# Mutating a minibinder against an ArnR1-like winged helix-turn-helix protein

The target is the ArnR1-like winged helix-turn-helix domain-containing protein from Candidatus Bathyarchaeota archaeon.

Target sequence: MRGGARREGTPRLDGLRRFLKAVKELGPTSVYHAARESGLPYITAYRYTRYCLEKGLMASLRESGRGSLQLILTERGQKLLEALKALAAPEPAA

Starting binder sequence: QMSIFEIFKVLFGTFSKKELLEIFKEMLSSSKFRRIIKGTDDEKDAKKYWEKFKKMADEYFEKLKQ

Predicted starting complex, target first:
């Protein structure tokens, strides 16, 4: 099934930057906590999580007794975060 | 800190060609991106940004061949 075409849109760079930053700062962390920290709706953070895991930008850890997925940035994810931070240099006040 | 070349190197190494086309269109429409590349948000210069960006991309891929 080529259903991936319905989801072909790349995550928006601003939202992705915030999500990667949240996981870096909180990690290891859950999708829920990273979503809250990044200001993303949970469903969006869930989609970004799948995307980042597929791209190797994050890794998942599963700890006995926790029950929730724990996320960390990989080296590739850290490099992407740094590039996205540089692109998002603060804008002057309008 | 990161030069624009270093930024694009990371993007090119991360995203597929199809994804880069989507990202690129969005970046070229952004006043932030035009300010980073050109120091201005004049949309009429978008063609010049595009040509400069293509030149940087060509240089990046040529270096990968070497």
């Amino acid at each position: 099934m080529r259903g991936g075409a319905r989801r072909e849109g790349t995550p928006r760079l601003d939202g992705l930057r915030r999500f990667l930053k949240a996981v870096k700062e909180l990690g290891p962390t859950s999708v829920y906590h990273a979503a809250r920290e990044s200001g993303l709706p949970y469903i969006t953070a869930y989609r970004y999580t799948r995307y980042c895991l597929e791209k190797g930008l994050m890794a998942s850890l599963r700890e006995s007794g926790r029950g929730s997925l724990q996320l960390i940035l990989t080296e590739r994810g850290q490099k992407l975060l740094e590039a996205l931070k540089a692109l998002a240099a603060p804008e002057p006040a309008a | 800190q990161m030069s624009i070349f270093e930024i694009f190197k990371v993007l090119f190494g991360t995203f597929s060609k199809k994804e880069l086309l989507e990202i690129f269109k969005e970046m070229l429409s952004s006043s932030k991106f035009r300010r980073i590349i050109k120091g201005t948000d004049d949309e009429k210069d978008a063609k010049k940004y595009w040509e400069k960006f293509k030149k940087m991309a060509d240089e990046y891929f040529e270096k990968l061949k070497q």

Nothing here comes from experiment: the structures and the effects on binding are all computational predictions.

## Binder helix 2 and the loop before it

The first variant puts p.Glu19Leu into the starting design, our initial reference. Binder Glu19, in helix 2, rests against target Tyr51, hydrogen-bonds to it, and forms a salt bridge with target Lys55. The mutation is computed to be strongly unfavorable and is dropped. The binder can no longer be placed reliably, probably because leucine offers neither a hydrogen-bond acceptor nor a negative charge on its side chain.

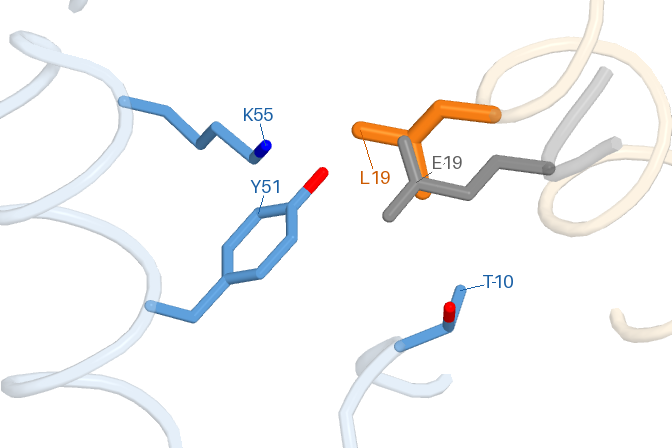
The p.Glu19Leu site, with the old side chain in gray, the new one in orange, and target Thr10, Tyr51 and Lys55 in blue. Each close-up shows one of several predicted models, with close polar atoms joined by dashes; the description keeps to bonds found in a majority of the models.

With p.Glu19Thr, a small polar residue replaces the same partner of target Tyr51 and Lys55. This is computed to be unfavorable, so Glu19 stays. The binding mode is again uncertain. Threonine can hydrogen-bond, but it is short and neutral, which suggests that the position needs reach or charge as well as polarity.

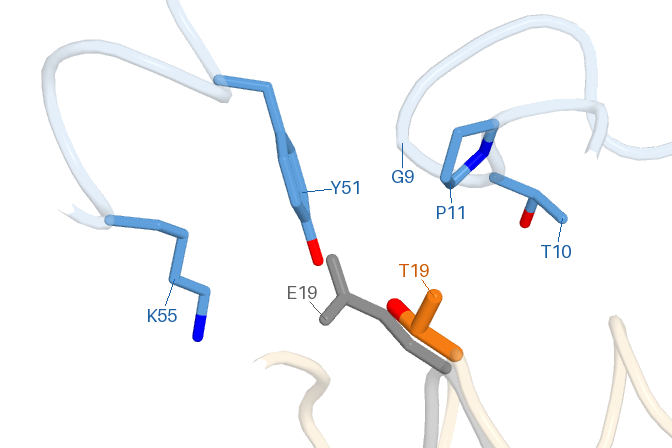
Binder p.Glu19Thr beside target Gly9, Thr10, Pro11, Tyr51 and Lys55.

Farther along helix 2, p.Met27Leu changes a methionine that lies against target Leu13 and Leu87. The swap is computed to be favorable, and this variant becomes the reference. Leu27 keeps both contacts, while binder Thr14 gains a backbone hydrogen bond to target Lys55 and binder Glu26 now meets target Leu13. Leucine is less flexible than methionine and may seat the helix better on this hydrophobic patch.

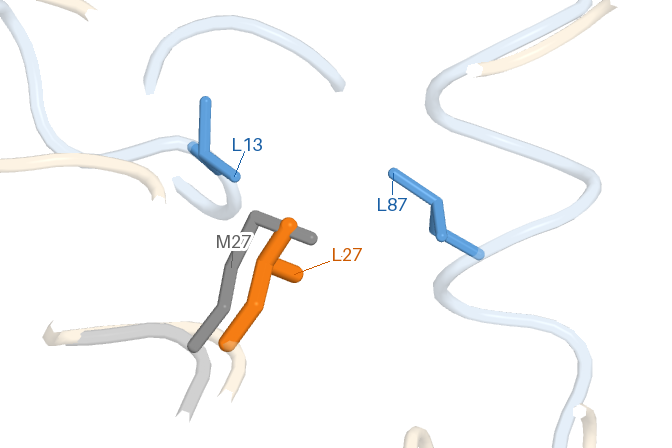
Binder p.Met27Leu with target Leu13 and Leu87.

The next variant pairs p.Phe15Met with p.Leu27Ile. Binder Phe15, in the loop before helix 2, contacts target Tyr51 and Leu80, and binder Leu27 contacts target Leu13 and Leu87. Together the mutations are computed to be unfavorable, and neither is kept. Met15 only grazes target Leu13, Leu16, Tyr51 and Lys55, while Ile27 retains just Leu13. Looser packing is a plausible cause, though either site could be responsible.

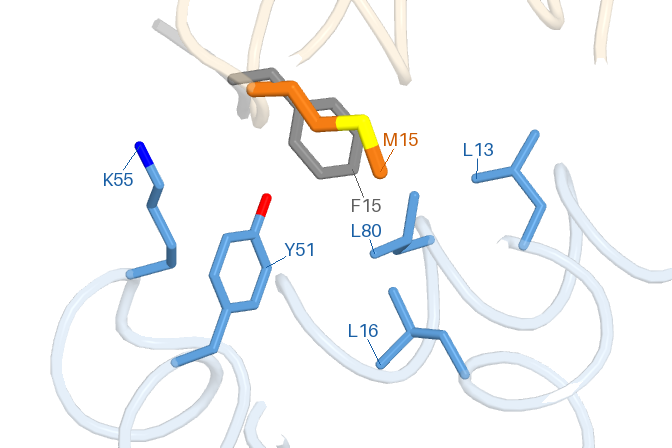
Binder p.Phe15Met among target Leu13, Leu16, Tyr51, Lys55 and Leu80.

## The periphery: binder helices 1, 3 and 4

In helix 1, p.Phe5Ser removes an aromatic ring that has no lasting contact with the target. The effect is computed to be about neutral, and the reference stands. Ser5 does not engage the target either. Binder Phe15 picks up a contact with target Thr10, and binder Glu22 a hydrogen bond to that residue's backbone, without any clear benefit.

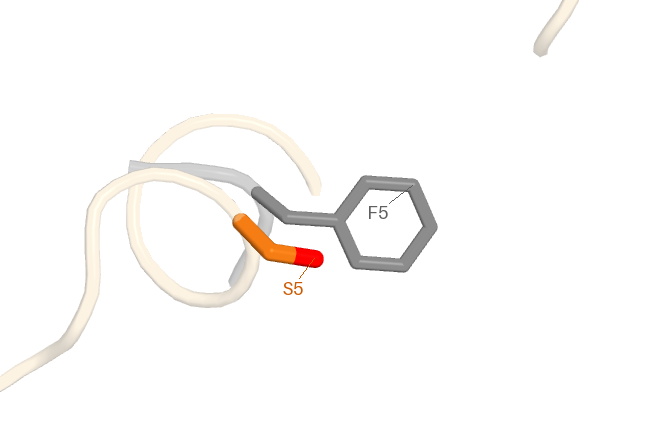
Binder p.Phe5Ser, with no target residue near enough to draw.

The mutation p.Ala46Val enlarges a helix 4 residue that also lacks a regular target partner. It is computed to make little difference and is not carried forward. Val46 remains off the interface, which probably explains the indifference. A salt bridge appears between binder Arg35 and target Glu91, a reminder that an extra modelled contact need not improve a design.

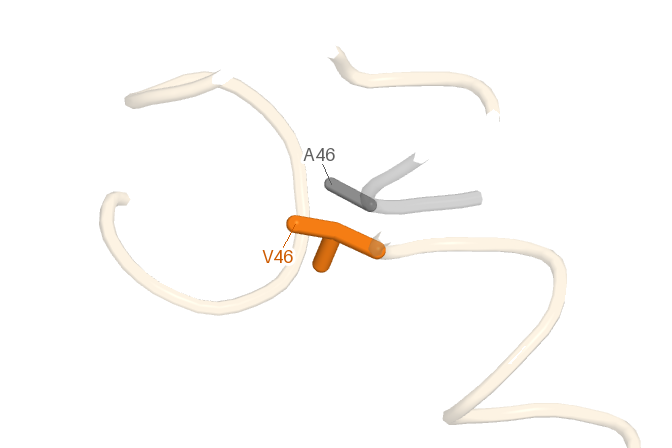
Binder p.Ala46Val, too far from the target for any of its residues to appear.

Another variant combines p.Ile4Asp in helix 1 with p.Lys32Arg in helix 3. Binder Ile4 has no persistent target contact, and Lys32 only brushes target Pro90. This pair is computed to be favorable, so both mutations join Leu27 in the reference. Asp4 stays clear of the target, Arg32 lightly touches target Ala86 and Leu87, and binder Leu11 now meets that same Leu87. Closer packing there may help, but the gain cannot be assigned to either mutation alone.

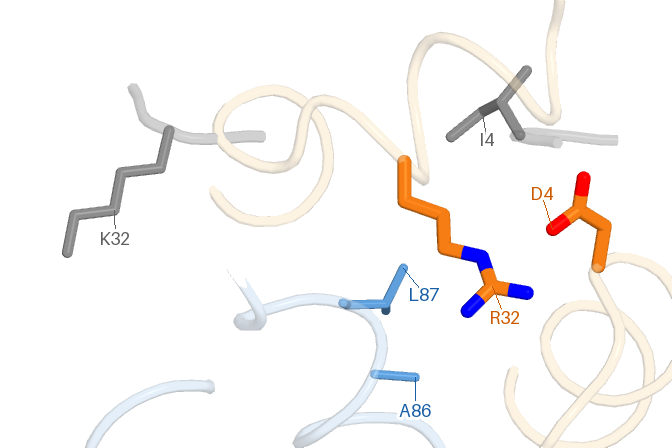
Binder p.Lys32Arg and p.Ile4Asp with target Ala86 and Leu87, the old binder superimposed on the new pose.

## Around target Thr10, Arg12 and Leu13

Back in the loop, p.Phe15Pro replaces a ring that, in the current reference, lies against target Thr10 and Leu80. The result is computed to be highly unfavorable, and Phe15 is retained. No dependable bound arrangement emerges. Proline has far less reach than phenylalanine and restricts the backbone, so lost packing and a distorted loop are both possible reasons.

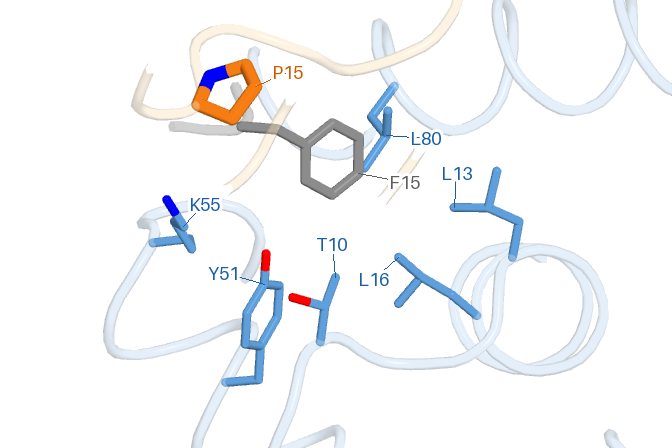
The p.Phe15Pro variant overlaid on the earlier pose, with target Thr10, Leu13, Leu16, Tyr51, Lys55 and Leu80.

Next, p.Phe15Gly comes with p.Glu26Tyr. Binder Phe15 touches target Thr10 and Leu80, while binder Glu26 lies along target Arg12 and Leu13 and hydrogen-bonds to the Leu13 backbone. Computed to be very unfavorable, the combination is discarded. Its placement on the target is unresolved. Glycine removes the loop's ring entirely and tyrosine removes a carboxylate, and either loss could matter.

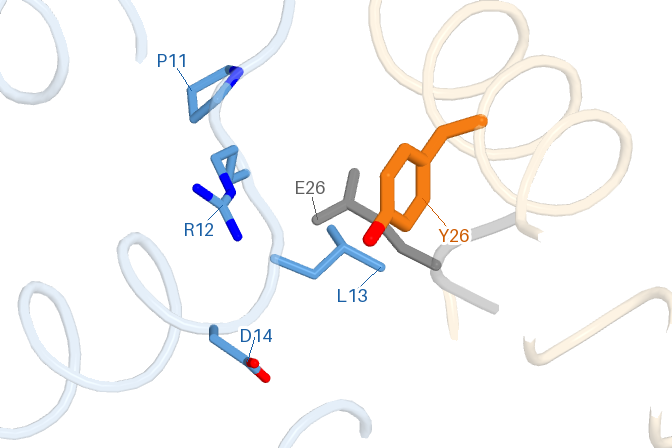
Binder p.Glu26Tyr overlaid on the earlier pose, near target Pro11, Arg12, Leu13 and Asp14.

On its own, p.Glu26Asp shortens the acid that contacts target Arg12 and Leu13. This variant is computed to be roughly equivalent to the reference, which keeps Glu26. Asp26 preserves both the packing and the backbone hydrogen bond at target Leu13, and it forms a salt bridge with target Arg12. The site apparently accepts a carboxylate at either length.

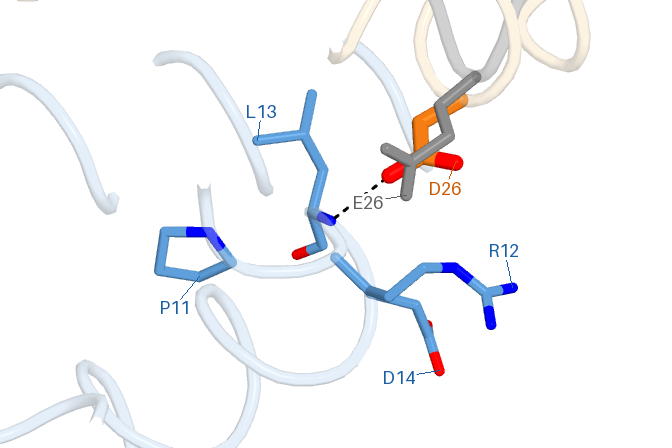
Binder p.Glu26Asp next to target Pro11, Arg12, Leu13 and Asp14.

## Around target Leu57, Ala86 and Leu87

Helix 1 now receives p.Ile7Asp and p.Thr14Gln. Binder Ile7 sits against target Ala86 and Leu87, and binder Thr14 touches target Leu57 while making a backbone hydrogen bond to target Lys55. The double mutation is computed to be unfavorable by a wide margin and is rejected. With no trustworthy complex to inspect, one can only infer the cause. A charge on a hydrophobic patch is usually costly, but the longer glutamine may also fit poorly.

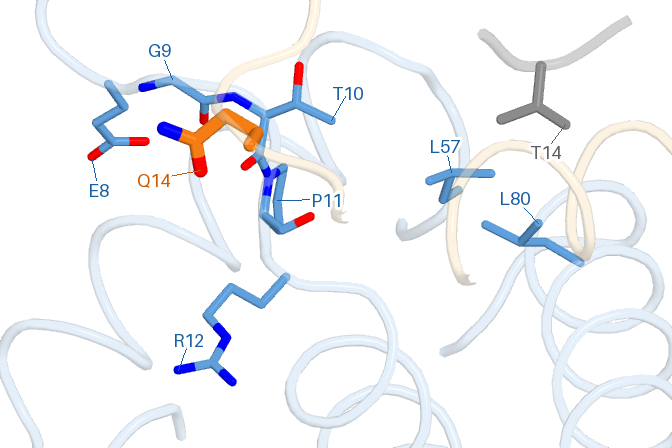
Binder p.Thr14Gln superimposed on the earlier pose, with target residues including Thr10, Arg12, Leu57 and Leu80.

The mutations p.Leu27Tyr and p.Ser30Ala alter helix 2 and the loop after it. Binder Leu27 contacts target Leu13, and binder Ser30 both touches target Leu87 and hydrogen-bonds to its backbone. The outcome is computed to be strongly unfavorable, leaving the reference unchanged. Tyr27 reaches target Leu13 and Leu87, but Ala30 disengages. Binder Leu11 also loses target Leu87, and binder Glu26 loses its packing and hydrogen bond at target Leu13. The bulky ring may push its neighbors away, the missing serine hydroxyl may release the loop, or both.

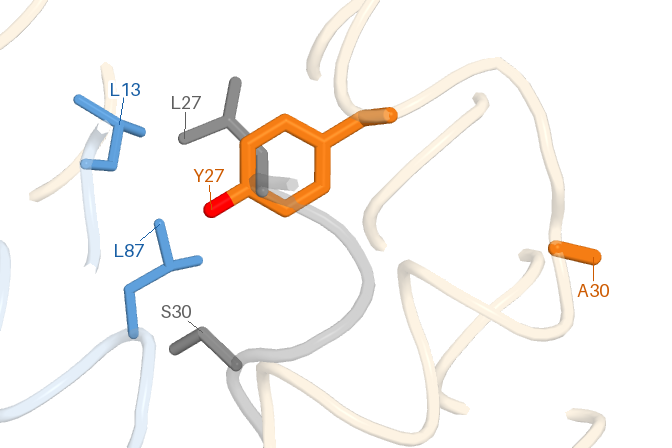
Binder p.Leu27Tyr and p.Ser30Ala with target Leu13 and Leu87, the old binder overlaid on the new pose.

## Target Tyr51 and Lys55, together with the Leu87 patch

One variant joins p.Glu19Tyr to p.Arg32Glu. Binder Glu19 contacts target Thr10 and Tyr51, with its hydrogen bond to Tyr51 and salt bridge to Lys55, while binder Arg32 skims target Ala86 and Leu87. This pairing is computed to be very unfavorable and is set aside. The binder has no well-defined position on the target. Losing the Glu19 carboxylate would fit the earlier results at that site, although the charge reversal at position 32 may contribute.

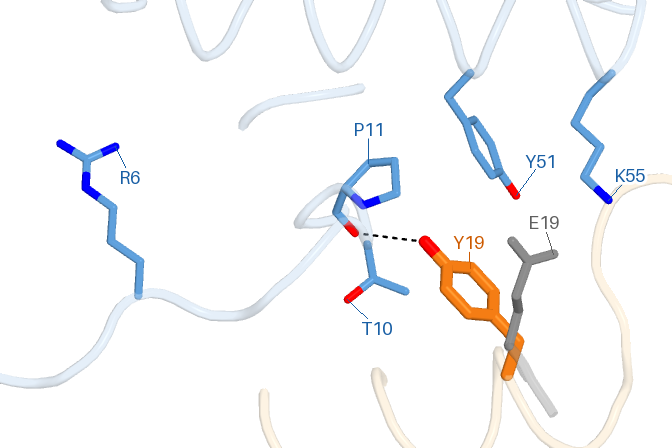
Binder p.Glu19Tyr with target Arg6, Thr10, Pro11, Tyr51 and Lys55.

The same p.Glu19Tyr then appears with p.Ile7Tyr, replacing both the acid at target Thr10, Tyr51 and Lys55 and the isoleucine at target Ala86 and Leu87. These mutations too are computed to be highly unfavorable, and neither is adopted. Again the complex cannot be modelled with confidence. Because losing Glu19 might account for the whole effect, this says little about whether position 7 tolerates a ring.

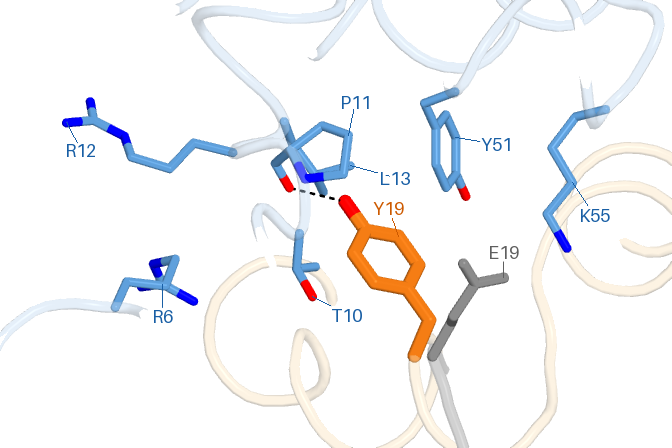
Binder p.Glu19Tyr among target Arg6, Thr10, Pro11, Arg12, Leu13, Tyr51 and Lys55.

## The middle of binder helix 2 and an outlying loop

Here p.Ile23Ala is accompanied by p.Lys44Leu. Binder Ile23, in helix 2, rests on target Thr10 and Leu13, whereas the loop residue Lys44 has no stable target contact. The variant is computed to be favorable and takes over as the reference. Ala23 keeps target Leu13, Leu44 stays off the interface, and binder Phe15 gains contacts with target Leu13 and Leu16. A smaller residue at position 23 may let the ring settle among those leucines, though an indirect effect of Leu44 cannot be excluded.

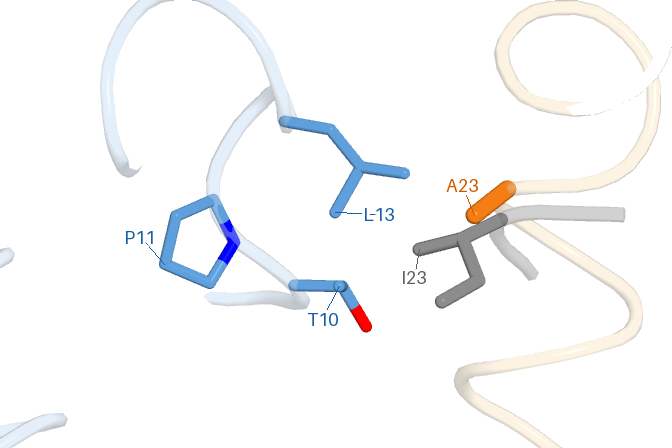
Binder p.Ile23Ala near target Thr10, Pro11 and Leu13.

In that outlying loop, p.Glu43Ser replaces an acid with no consistent target partner. The change is computed to be unfavorable, so Glu43 remains. Ser43 has no such partner either, and the contacts do not explain the result.

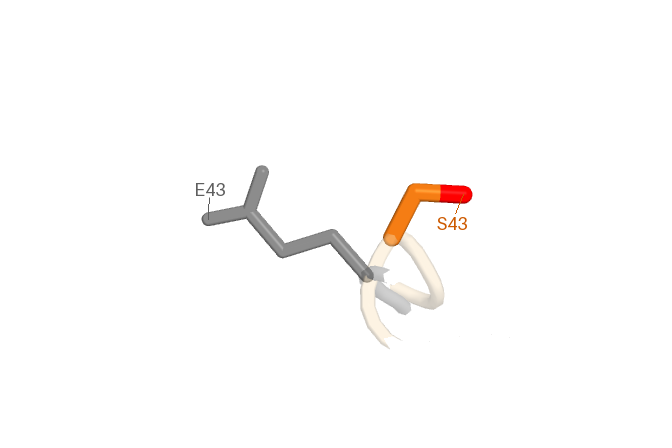
Binder p.Glu43Ser, with no target residue within drawing distance.

## The whole interface

The best design carries p.Ile4Asp, p.Ile23Ala, p.Met27Leu, p.Lys32Arg and p.Lys44Leu. It is computed to be far more favorable than the start, and its interface is predicted with confidence.

Final binder sequence: QMSDFEIFKVLFGTFSKKELLEAFKELLSSSRFRRIIKGTDDELDAKKYWEKFKKMADEYFEKLKQ

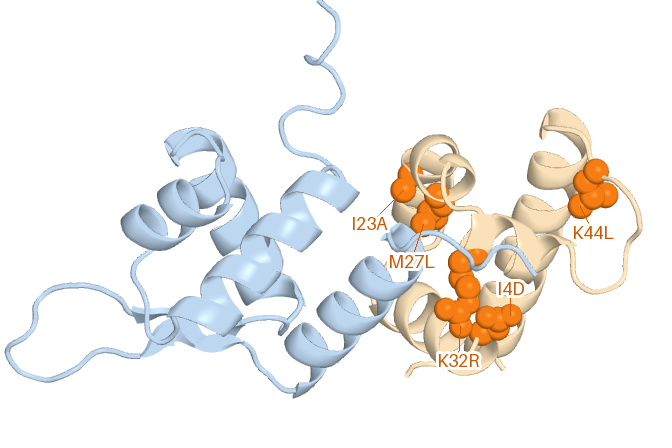
The final complex, with the target in pale blue, the binder in pale orange, and side chains that differ from the start as orange spheres.

The predictions favor a hydrophobic center that covers the target's leucines. Binder Ile7, Val10 and Leu11 together cover target Leu80, Ala83, Ala86 and Leu87, and the ring of binder Phe15 meets target Leu13, Leu16, Tyr51 and Leu80. Beside target Leu13, leucine is preferred to methionine at binder position 27, and alanine suits position 23, at least alongside Leu44.

Around that center, the models favor specific polar partners. The clearest is binder Glu19, facing target Tyr51 and Lys55. Binder position 26 takes either acid to hydrogen-bond with the target Leu13 backbone. In the final model, binder Ser30 bonds to the backbone of target Leu87, and binder Arg32 and Arg35 pair with target Glu91, though none of these was tested alone.

The predictions argue against replacing Glu19 with a neutral residue or putting proline at position 15. On the less direct evidence of paired mutations, they also discourage other losses of the Phe15 ring, a charge at position 7, and a bulky ring at position 27 combined with loss of the Ser30 hydroxyl.